The binder covers a largely hydrophobic patch of helix, loop and strand, edged by charged side chains, on a PAS domain-containing protein from Thalassobaculum.

The target sequence, possibly a single domain of that protein, is: MALRESWPGAFLGEPPARDMRLEAERVATGLVEGDRRELDRLFDTMDSNAPELVWSPDQAELSCDILGFLRRYWIERKRGDDLPLSSGIDAMDLVPALGYVMLMEPMDGGSDFLYRVYGSRIVDYSKTEMTGKRVWDVPSPLVAAYFMATYKAVCIRREPLYTFHRSRLAQFHAQWERLILPFANADGQIDRLLVGNVPRLQR

The starting design is a 72-residue minibinder: MISLEEFAVLLDLYDILKKQFPDISDEEAVRIFRAFIRRYRRDNPDQPRLTLANAEFIRELFREFLREWERQ

This is the structural model for those sequences.
């Protein structure tokens, strides 16, 4: 029922609310189109250096051995122009990277993502266990919007995304390299993102 | 189908391995895991999967396996 109820707040002309979901949508749209203006504004708001992003990185663009392994894992499972099947993801195959992987499940039509797997080495650096939680549960709304934007953009473009950002925020005290790898179900819908998330101490 | 229980058990074993050998290379870690899983599946043919119900038993076997590995 979309019927209007008599609601006192409604007749008071409440101001438009900005929320981080709209911010994440704007940033994601920009990333898909190669326009960084909204991303750069988000990081200016956080007083942080803008991240580096590379769509569909080749092996030479990944100096991190963990991310290089994950790229090869994804390439080997690609089915011509089709994304690899999520049903083929096997923890035993991922042992070289296991402490650094996250397995993300799109929720609410892609408006949120659930952390199904959250590597223990990521916990060691972040001091936060995210298994079973959602991206919007990340304590910093601006950081959550950044993560959301990257995951949304990957789901739209249906190709890998490499990101590098510096964490000067309380919950991230390191340099983070990510490789976001889309996997699809048998119907061709992206139902998993396999993410390598590798910290380095910032000195 | 993704087995989240296998992920959980393997992450637990990964913690044990990194605590025992904090500077271990990724290549050596893979060799240890594959050798352990092969032995575990051989010795437990009726229940070859890593499950939460057997996690303590599997952890004990893995710690013993790592002690054997260190002696080589």
């Amino acid at each position: 029922m979309a019927l209007r109820e008599s609601w006192p707040g409604a007749f008071l002309g409440e101001p438009p609310a900005r929320d981080m979901r709209l911010e994440a949508e704007r940033v994601a749209t920009g990333l898909v189109e190669g326009d960084r203006r909204e991303l750069d504004r988000l990081f200016d708001t956080m007083d942080s250096n803008a991240p580096e992003l590379v769509w569909s990185p080749d092996q030479a663009e990944l100096s991190c051995d963990i991310l290089g392994f994950l790229r090869r894992y994804w390439i080997e499972r690609k089915r011509g122009d089709d994304l690899p099947l999520s049903s083929g993801i096997d923890a035993m195959d991922l042992v070289p990277a296991l402490g650094y992987v996250m397995l993300m499940e799109p929720m609410d039509g892609g408006s949120d993502f659930l952390y199904r797997v959250y590597g223990s080495r990521i916990v060691d650096y972040s001091k936060t266990e995210m298994t079973g939680k959602r991206v919007w549960d990340v304590p910093s709304p601006l950081v959550a919007a950044y993560f959301m934007a990257t995951y949304k953009a990957v789901c739209i473009r249906r190709e890998p995304l490499y990101t590098f950002h510096r964490s000067r925020l309380a919950q991230f005290h390191a340099q983070w390299e990510r490789l976001i790898l889309p996997f699809a179900n048998a119907d061709g819908q992206i139902d998993r993102l396999l993410v390598g998330n590798v910290p380095r101490l910032q000195r | 189908m993704i087995s989240l229980e296998e992920f959980a058990v393997l992450l637990d074993l990964y913690d044990i391995l990194k605590k025992q050998f904090p500077d271990i290379s990724d290549e050596e870690a893979v060799r240890i895991f594959r050798a352990f899983i092969r032995r575990y599946r051989r010795d437990n043919p009726d229940q070859p999967r890593l499950t939460l119900a057997n996690a303590e038993f599997i952890r004990e076997l893995f710690r013993e396996f790592l002690r054997e590995w260190e002696r080589q």

All structures and changes in binding described here come from computation, not experiment.

On the binder's first helix, Phe7 sits among target Ile89, Ala91, Leu94, Leu98 and Val117, while the second helix lies over target Met92, Val95 and Pro96. Each mutant carries several swaps in the binder and is compared with its parent, the best design so far.

The first mutant changes aspartate 15 to glutamate, aspartate 26 to lysine, valine 30 to alanine and isoleucine 37 to leucine. Computed binding drops sharply. In the parent, Asp15 hydrogen-bonds to target Ser120 and Val30 rests against target Val95 and Pro96. A longer acid and a smaller hydrophobe may spoil both contacts, but the model cannot place the mutant reliably.

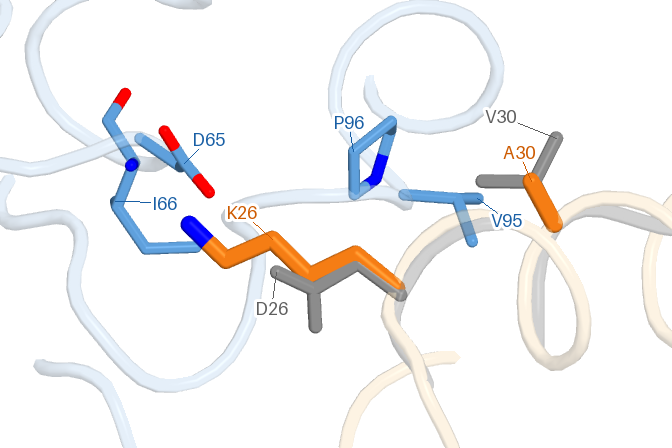
Aspartate 26 to lysine and valine 30 to alanine, overlaid on the parent pose, with old side chains gray, new ones orange, and target residues including Val95 and Pro96 blue. Dashes in these pictures mark polar contacts in a single prediction; the discussion ignores those that don't recur across predictions.

Swapping leucine 10 to valine, tyrosine 14 to valine, aspartate 26 to tryptophan and arginine 41 to methionine makes binding far less likely, by the model. Leu10 normally covers target Ala91 and Met92, and Tyr14 meets target Gly99 and Arg121. Valine is shorter and less suited to helices, a possible cause, though the new arrangement is uncertain.

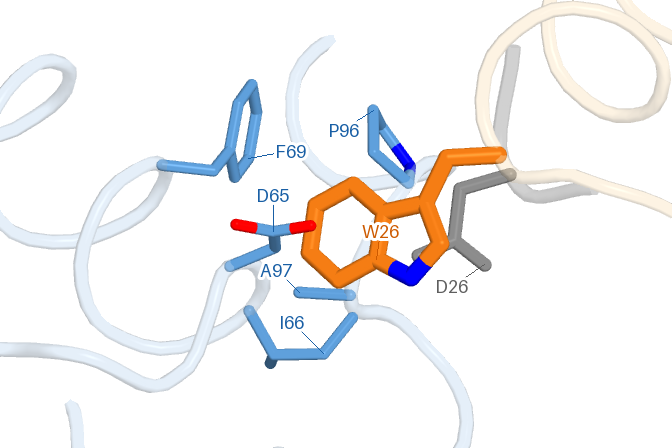
Aspartate 26 to tryptophan, overlaid on the parent pose near target Ile66 and Pro96.

With phenylalanine 7 to tryptophan, leucine 11 to arginine, aspartate 26 to glutamate and valine 30 to leucine, computed binding falls steeply. No dependable complex emerges. Tryptophan may crowd the hollow that Phe7 occupies, while arginine brings charge where Leu11 touches target Leu98.

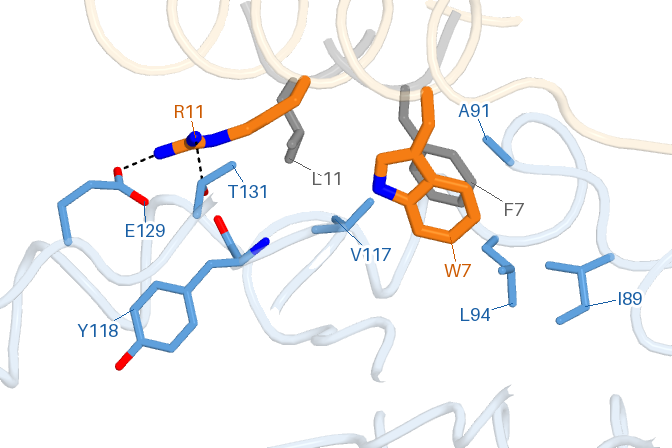
Phenylalanine 7 to tryptophan and leucine 11 to arginine, with target Ile89, Leu94 and Val117.

A mutant combining aspartate 15 to glutamate, phenylalanine 33 to tryptophan and arginine 41 to isoleucine is much less likely to bind, by the model. Its placement is unresolved, but a larger ring might fit poorly where Phe33 meets target Val95, and the bond to target Ser120 is again at risk.

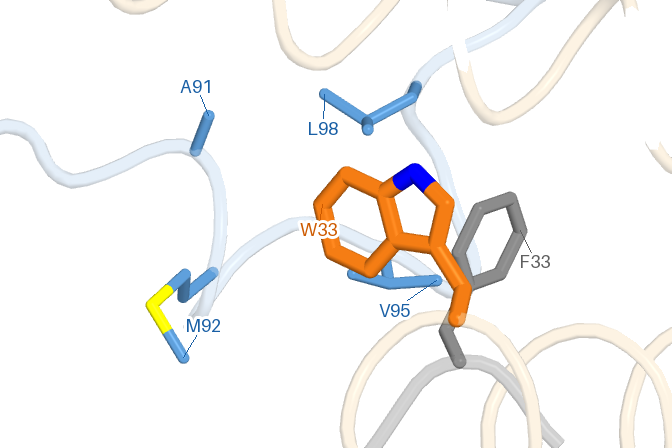
Phenylalanine 33 to tryptophan, with target Met92 and Val95.

Next come isoleucine 2 to glutamine, phenylalanine 7 to serine and tyrosine 14 to asparagine, and computed binding goes far down. Ile2 originally lies against target Ile89, Leu103 and Arg192. Making it and both aromatics small or polar probably leaves the hydrophobic patch poorly covered, although the new contacts cannot be assigned.

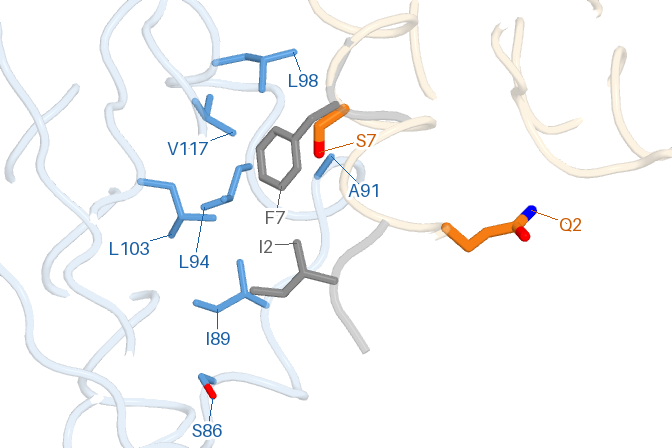
Phenylalanine 7 to serine and isoleucine 2 to glutamine, overlaid on the parent pose near target Ile89 and Leu103.

Changing isoleucine 2 to tyrosine, glutamate 6 to arginine, leucine 11 to glutamate and phenylalanine 33 to arginine lowers computed binding. Arginine could relieve repulsion between Glu6 and target Asp90, but charges also replace the nonpolar partners of target Leu98 and Val95. Without a trustworthy structure, the balance is conjecture.

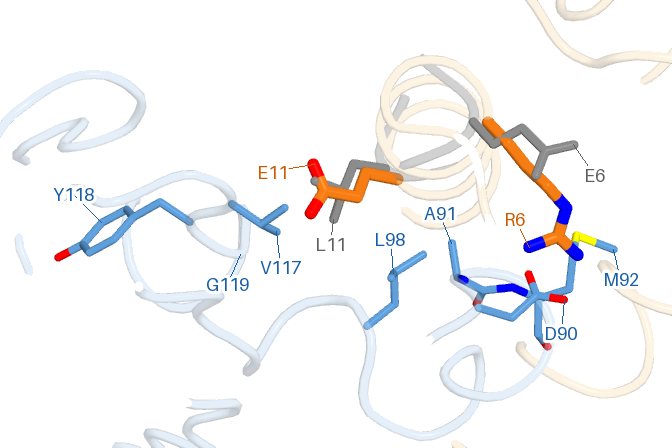
Leucine 11 to glutamate and glutamate 6 to arginine, overlaid on the parent pose near target Asp90 and Leu98.

With phenylalanine 7 to leucine and phenylalanine 33 to leucine, computed binding rises sharply, giving a new best design so far. Leu7 keeps target Ala91, Leu98 and Val117 and reaches target Leu103, while position 33 moves from target Val95 to Met92. The whole binder shifts: Ile2 gives up its old contacts and forms a backbone hydrogen bond to target Asp90, and Met1 settles against target Ile89 and Asp90. Smaller hydrophobes may permit this reseating, though neither swap can be credited alone.

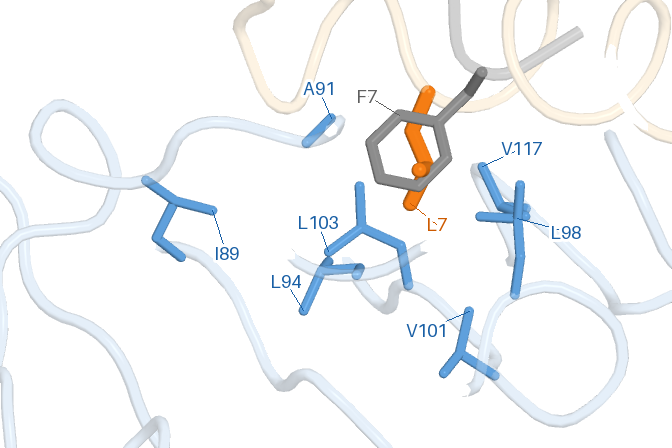
Phenylalanine 7 to leucine, with target Ala91, Leu98, Leu103 and Val117.

On that background, isoleucine 2 to lysine and leucine 4 to aspartate make binding far less likely, by the model. The binder moves, and Lys2 loses the backbone bonds to target Asp90 and Ala91. Asp4 leaves target Ser86 and Ile89 and forms salt bridges with target Arg116 and Arg192, while binder Glu5 loses its bridge to Arg116. The new ion pairs apparently cannot repay these losses.

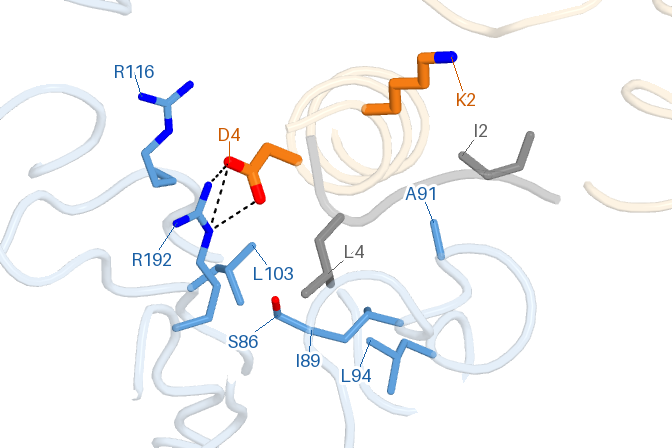
Leucine 4 to aspartate and isoleucine 2 to lysine, with target Ile89, Arg116 and Arg192.

Swapping isoleucine 2 to valine, leucine 11 to histidine and aspartate 26 to serine raises computed binding, and all three are carried forward. Val2 retains the backbone bonds and adds target Met92. His11 still touches target Leu98 and Gly119, but its ring also hydrogen-bonds to the backbone of target Ser120, which a leucine side chain cannot do. Position 26 trades target Val95 for Pro96. Any of these could contribute.

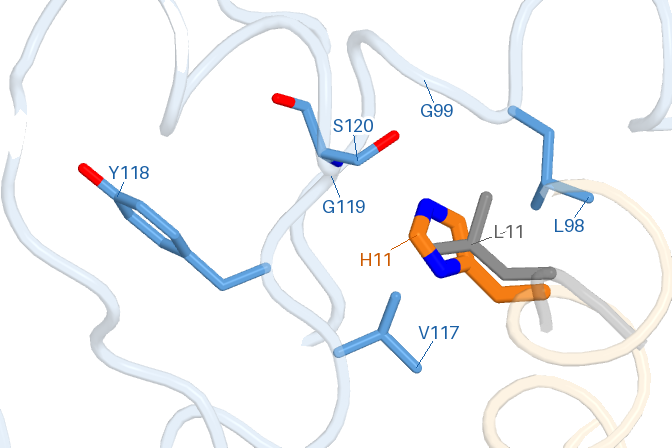
Leucine 11 to histidine, with target Leu98, Gly119 and Ser120.

The next mutant takes leucine 4 to methionine, glutamate 5 to methionine, tyrosine 14 to lysine and alanine 29 to leucine. Computed binding goes far down, and the complex is poorly defined. Methionine cannot reproduce the salt bridges from Glu5 to target Arg116 and Arg192, and lysine is probably a poor substitute for the ring now covering target Val95 and Leu98.

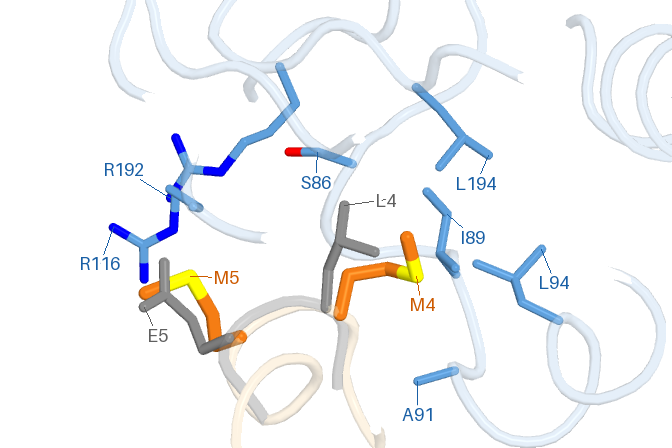
Leucine 4 and glutamate 5 to methionine, overlaid on the parent pose near target Ile89, Arg116 and Arg192.

Valine 2 to phenylalanine with alanine 8 to phenylalanine leaves the design much less likely to bind, by the model. Val2 sits close against target Asp90 and Ala91, and Ala8 grazes target Arg116 and Val117. Either site may lack room for a ring, but no reliable structure confirms this.

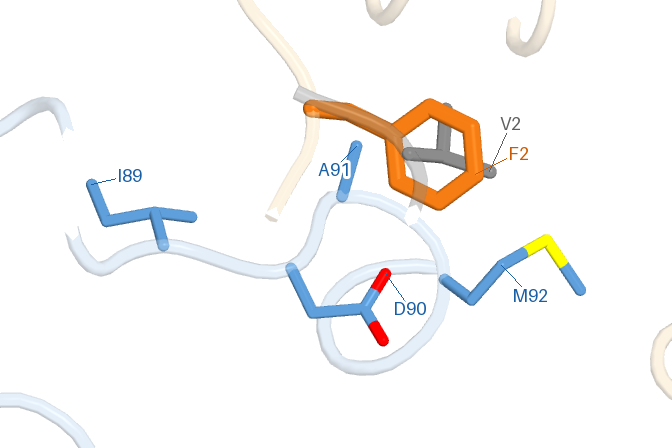
Valine 2 to phenylalanine, overlaid on the parent pose near target Asp90 and Ala91.

After glutamate 5 to aspartate and leucine 10 to phenylalanine, computed binding is essentially unchanged, so neither is kept. Asp5 preserves both salt bridges. Phe10 reaches beyond target Ala91 and Met92 to Val95 and Leu98, a gain perhaps offset as Leu7 loses target Leu94 and Leu98 and Val2 loses target Met92.

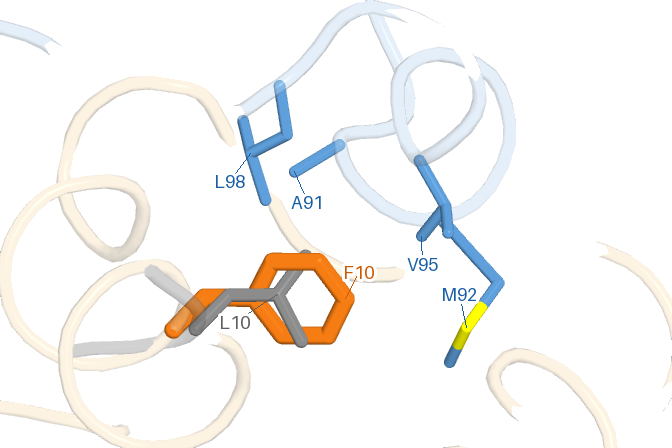
Leucine 10 to phenylalanine, with target Ala91, Met92, Val95 and Leu98.

A mutant with leucine 4 to valine, alanine 8 to proline, leucine 10 to phenylalanine and glutamate 70 to methionine is more likely to bind, by the model, and becomes the best design so far. Val4 keeps target Ile89 and Leu103 but releases Ser86 and Arg192. Pro8 and His11 now both press on target Val117, and Phe10 spreads as before, although Glu5 loses its bridge to target Arg116. Met70, on the third helix, makes no lasting target contact. Since Phe10 brings no net gain alongside Asp5, the accompanying swaps probably matter.

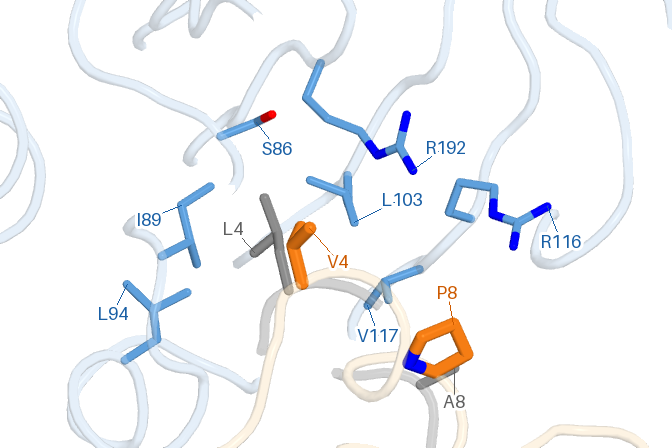
Leucine 4 to valine and alanine 8 to proline, with target Ile89, Leu103 and Val117.

Serine 3 to valine and alanine 29 to phenylalanine send computed binding sharply down. Position 3 still only brushes target Ile89, while Phe29 gains target Val95 and Tyr14 loses it. The rings may compete, but so modest a rearrangement hardly explains the drop.

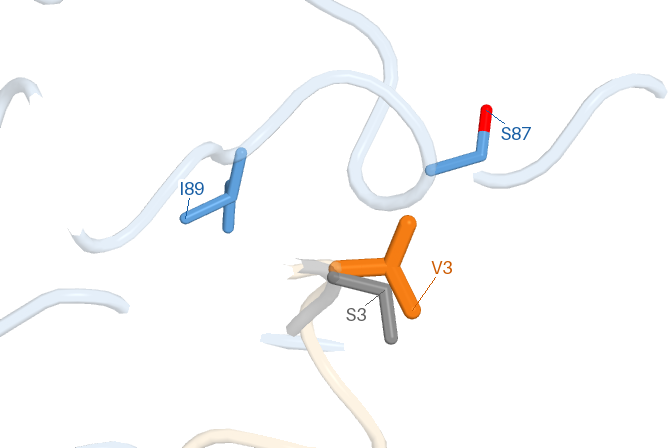
Serine 3 to valine, with target Ser87 and Ile89.

Changing valine 2 to asparagine, histidine 11 to phenylalanine, tyrosine 14 to leucine and serine 26 to leucine makes binding far less likely, by the model. The resulting geometry is uncertain. Phenylalanine cannot supply the hydrogen bond from His11 to target Ser120, and leucine may cover target Val95 and Leu98 less well than Tyr14.

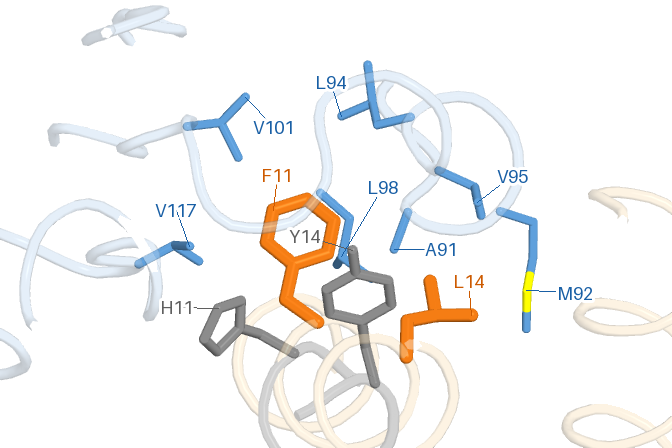
Histidine 11 to phenylalanine and tyrosine 14 to leucine, with target Val95, Leu98 and Val117.

With glutamate 5 to aspartate, serine 26 to alanine and arginine 34 to tryptophan, computed binding holds about level, and the parent is retained. Asp5 gains a salt bridge to target Arg192, while positions 26 and 34 keep touching target Pro96 and Met92, respectively. These sites appear to tolerate some variation.

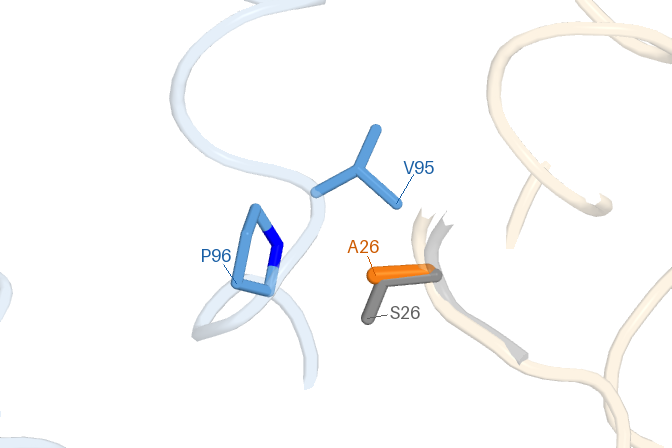
Serine 26 to alanine, with target Val95 and Pro96.

Swapping valine 2 to alanine, leucine 7 to alanine and phenylalanine 10 to leucine greatly lowers computed binding. Ala2 keeps the backbone bonds and Leu10 keeps the partners of Phe10, but Ala7 exchanges target Ala91, Leu103 and Val117 for Leu98, and Pro8 also loses target Val117. The hydrophobic center is probably underfilled, despite gains elsewhere such as a restored bridge from Glu5 to target Arg116.

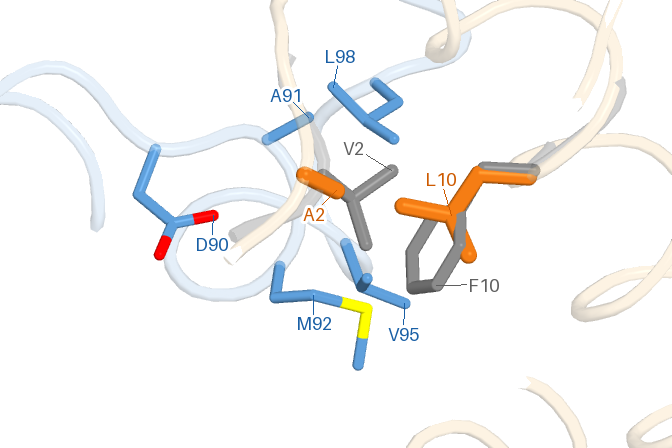
Phenylalanine 10 to leucine and valine 2 to alanine, with the parent overlaid on the new pose near target Asp90, Met92 and Val95.

The best design overall is the mutant that introduces Val4, Pro8, Phe10 and Met70, having inherited Leu7, Leu33, Val2, His11 and Ser26. By the model, it is far more likely to bind than the starting design.

Its sequence is: MVSVEELPVFHDLYDILKKQFPDISSEEAVRILRAFIRRYRRDNPDQPRLTLANAEFIRELFREFLREWMRQ

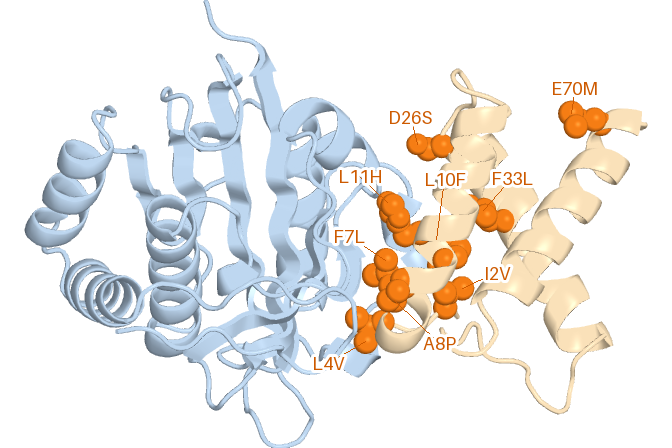
The final complex, with the target pale blue, the binder pale orange, and side chains that differ from the start as orange spheres.

For this target, the predictions favor a hydrophobic first helix with closely matched side-chain sizes. Aliphatic Val4 and Leu7, with compact Pro8, cover target Ile89, Ala91, Leu103 and Val117, while aromatic Phe10 and Tyr14 lie over target Val95 and Leu98. Hydrogen bonds flank this center, from the backbone of Val2 to target Asp90 and Ala91, and from polar His11 and Asp15 to target Ser120. The second helix contributes a small residue at 26 beside target Pro96, and aliphatic Val30 and Leu33 against target Met92.

The predictions disfavor mutants that put large rings at binder positions 2, 7, 8, 29 or 33, shrink position 7 to alanine or serine, replace Tyr14, lengthen Asp15, or exchange nonpolar contacts for charges. Added salt bridges do not coincide with better computed binding. Because the swaps come in groups, each of these preferences remains an inference.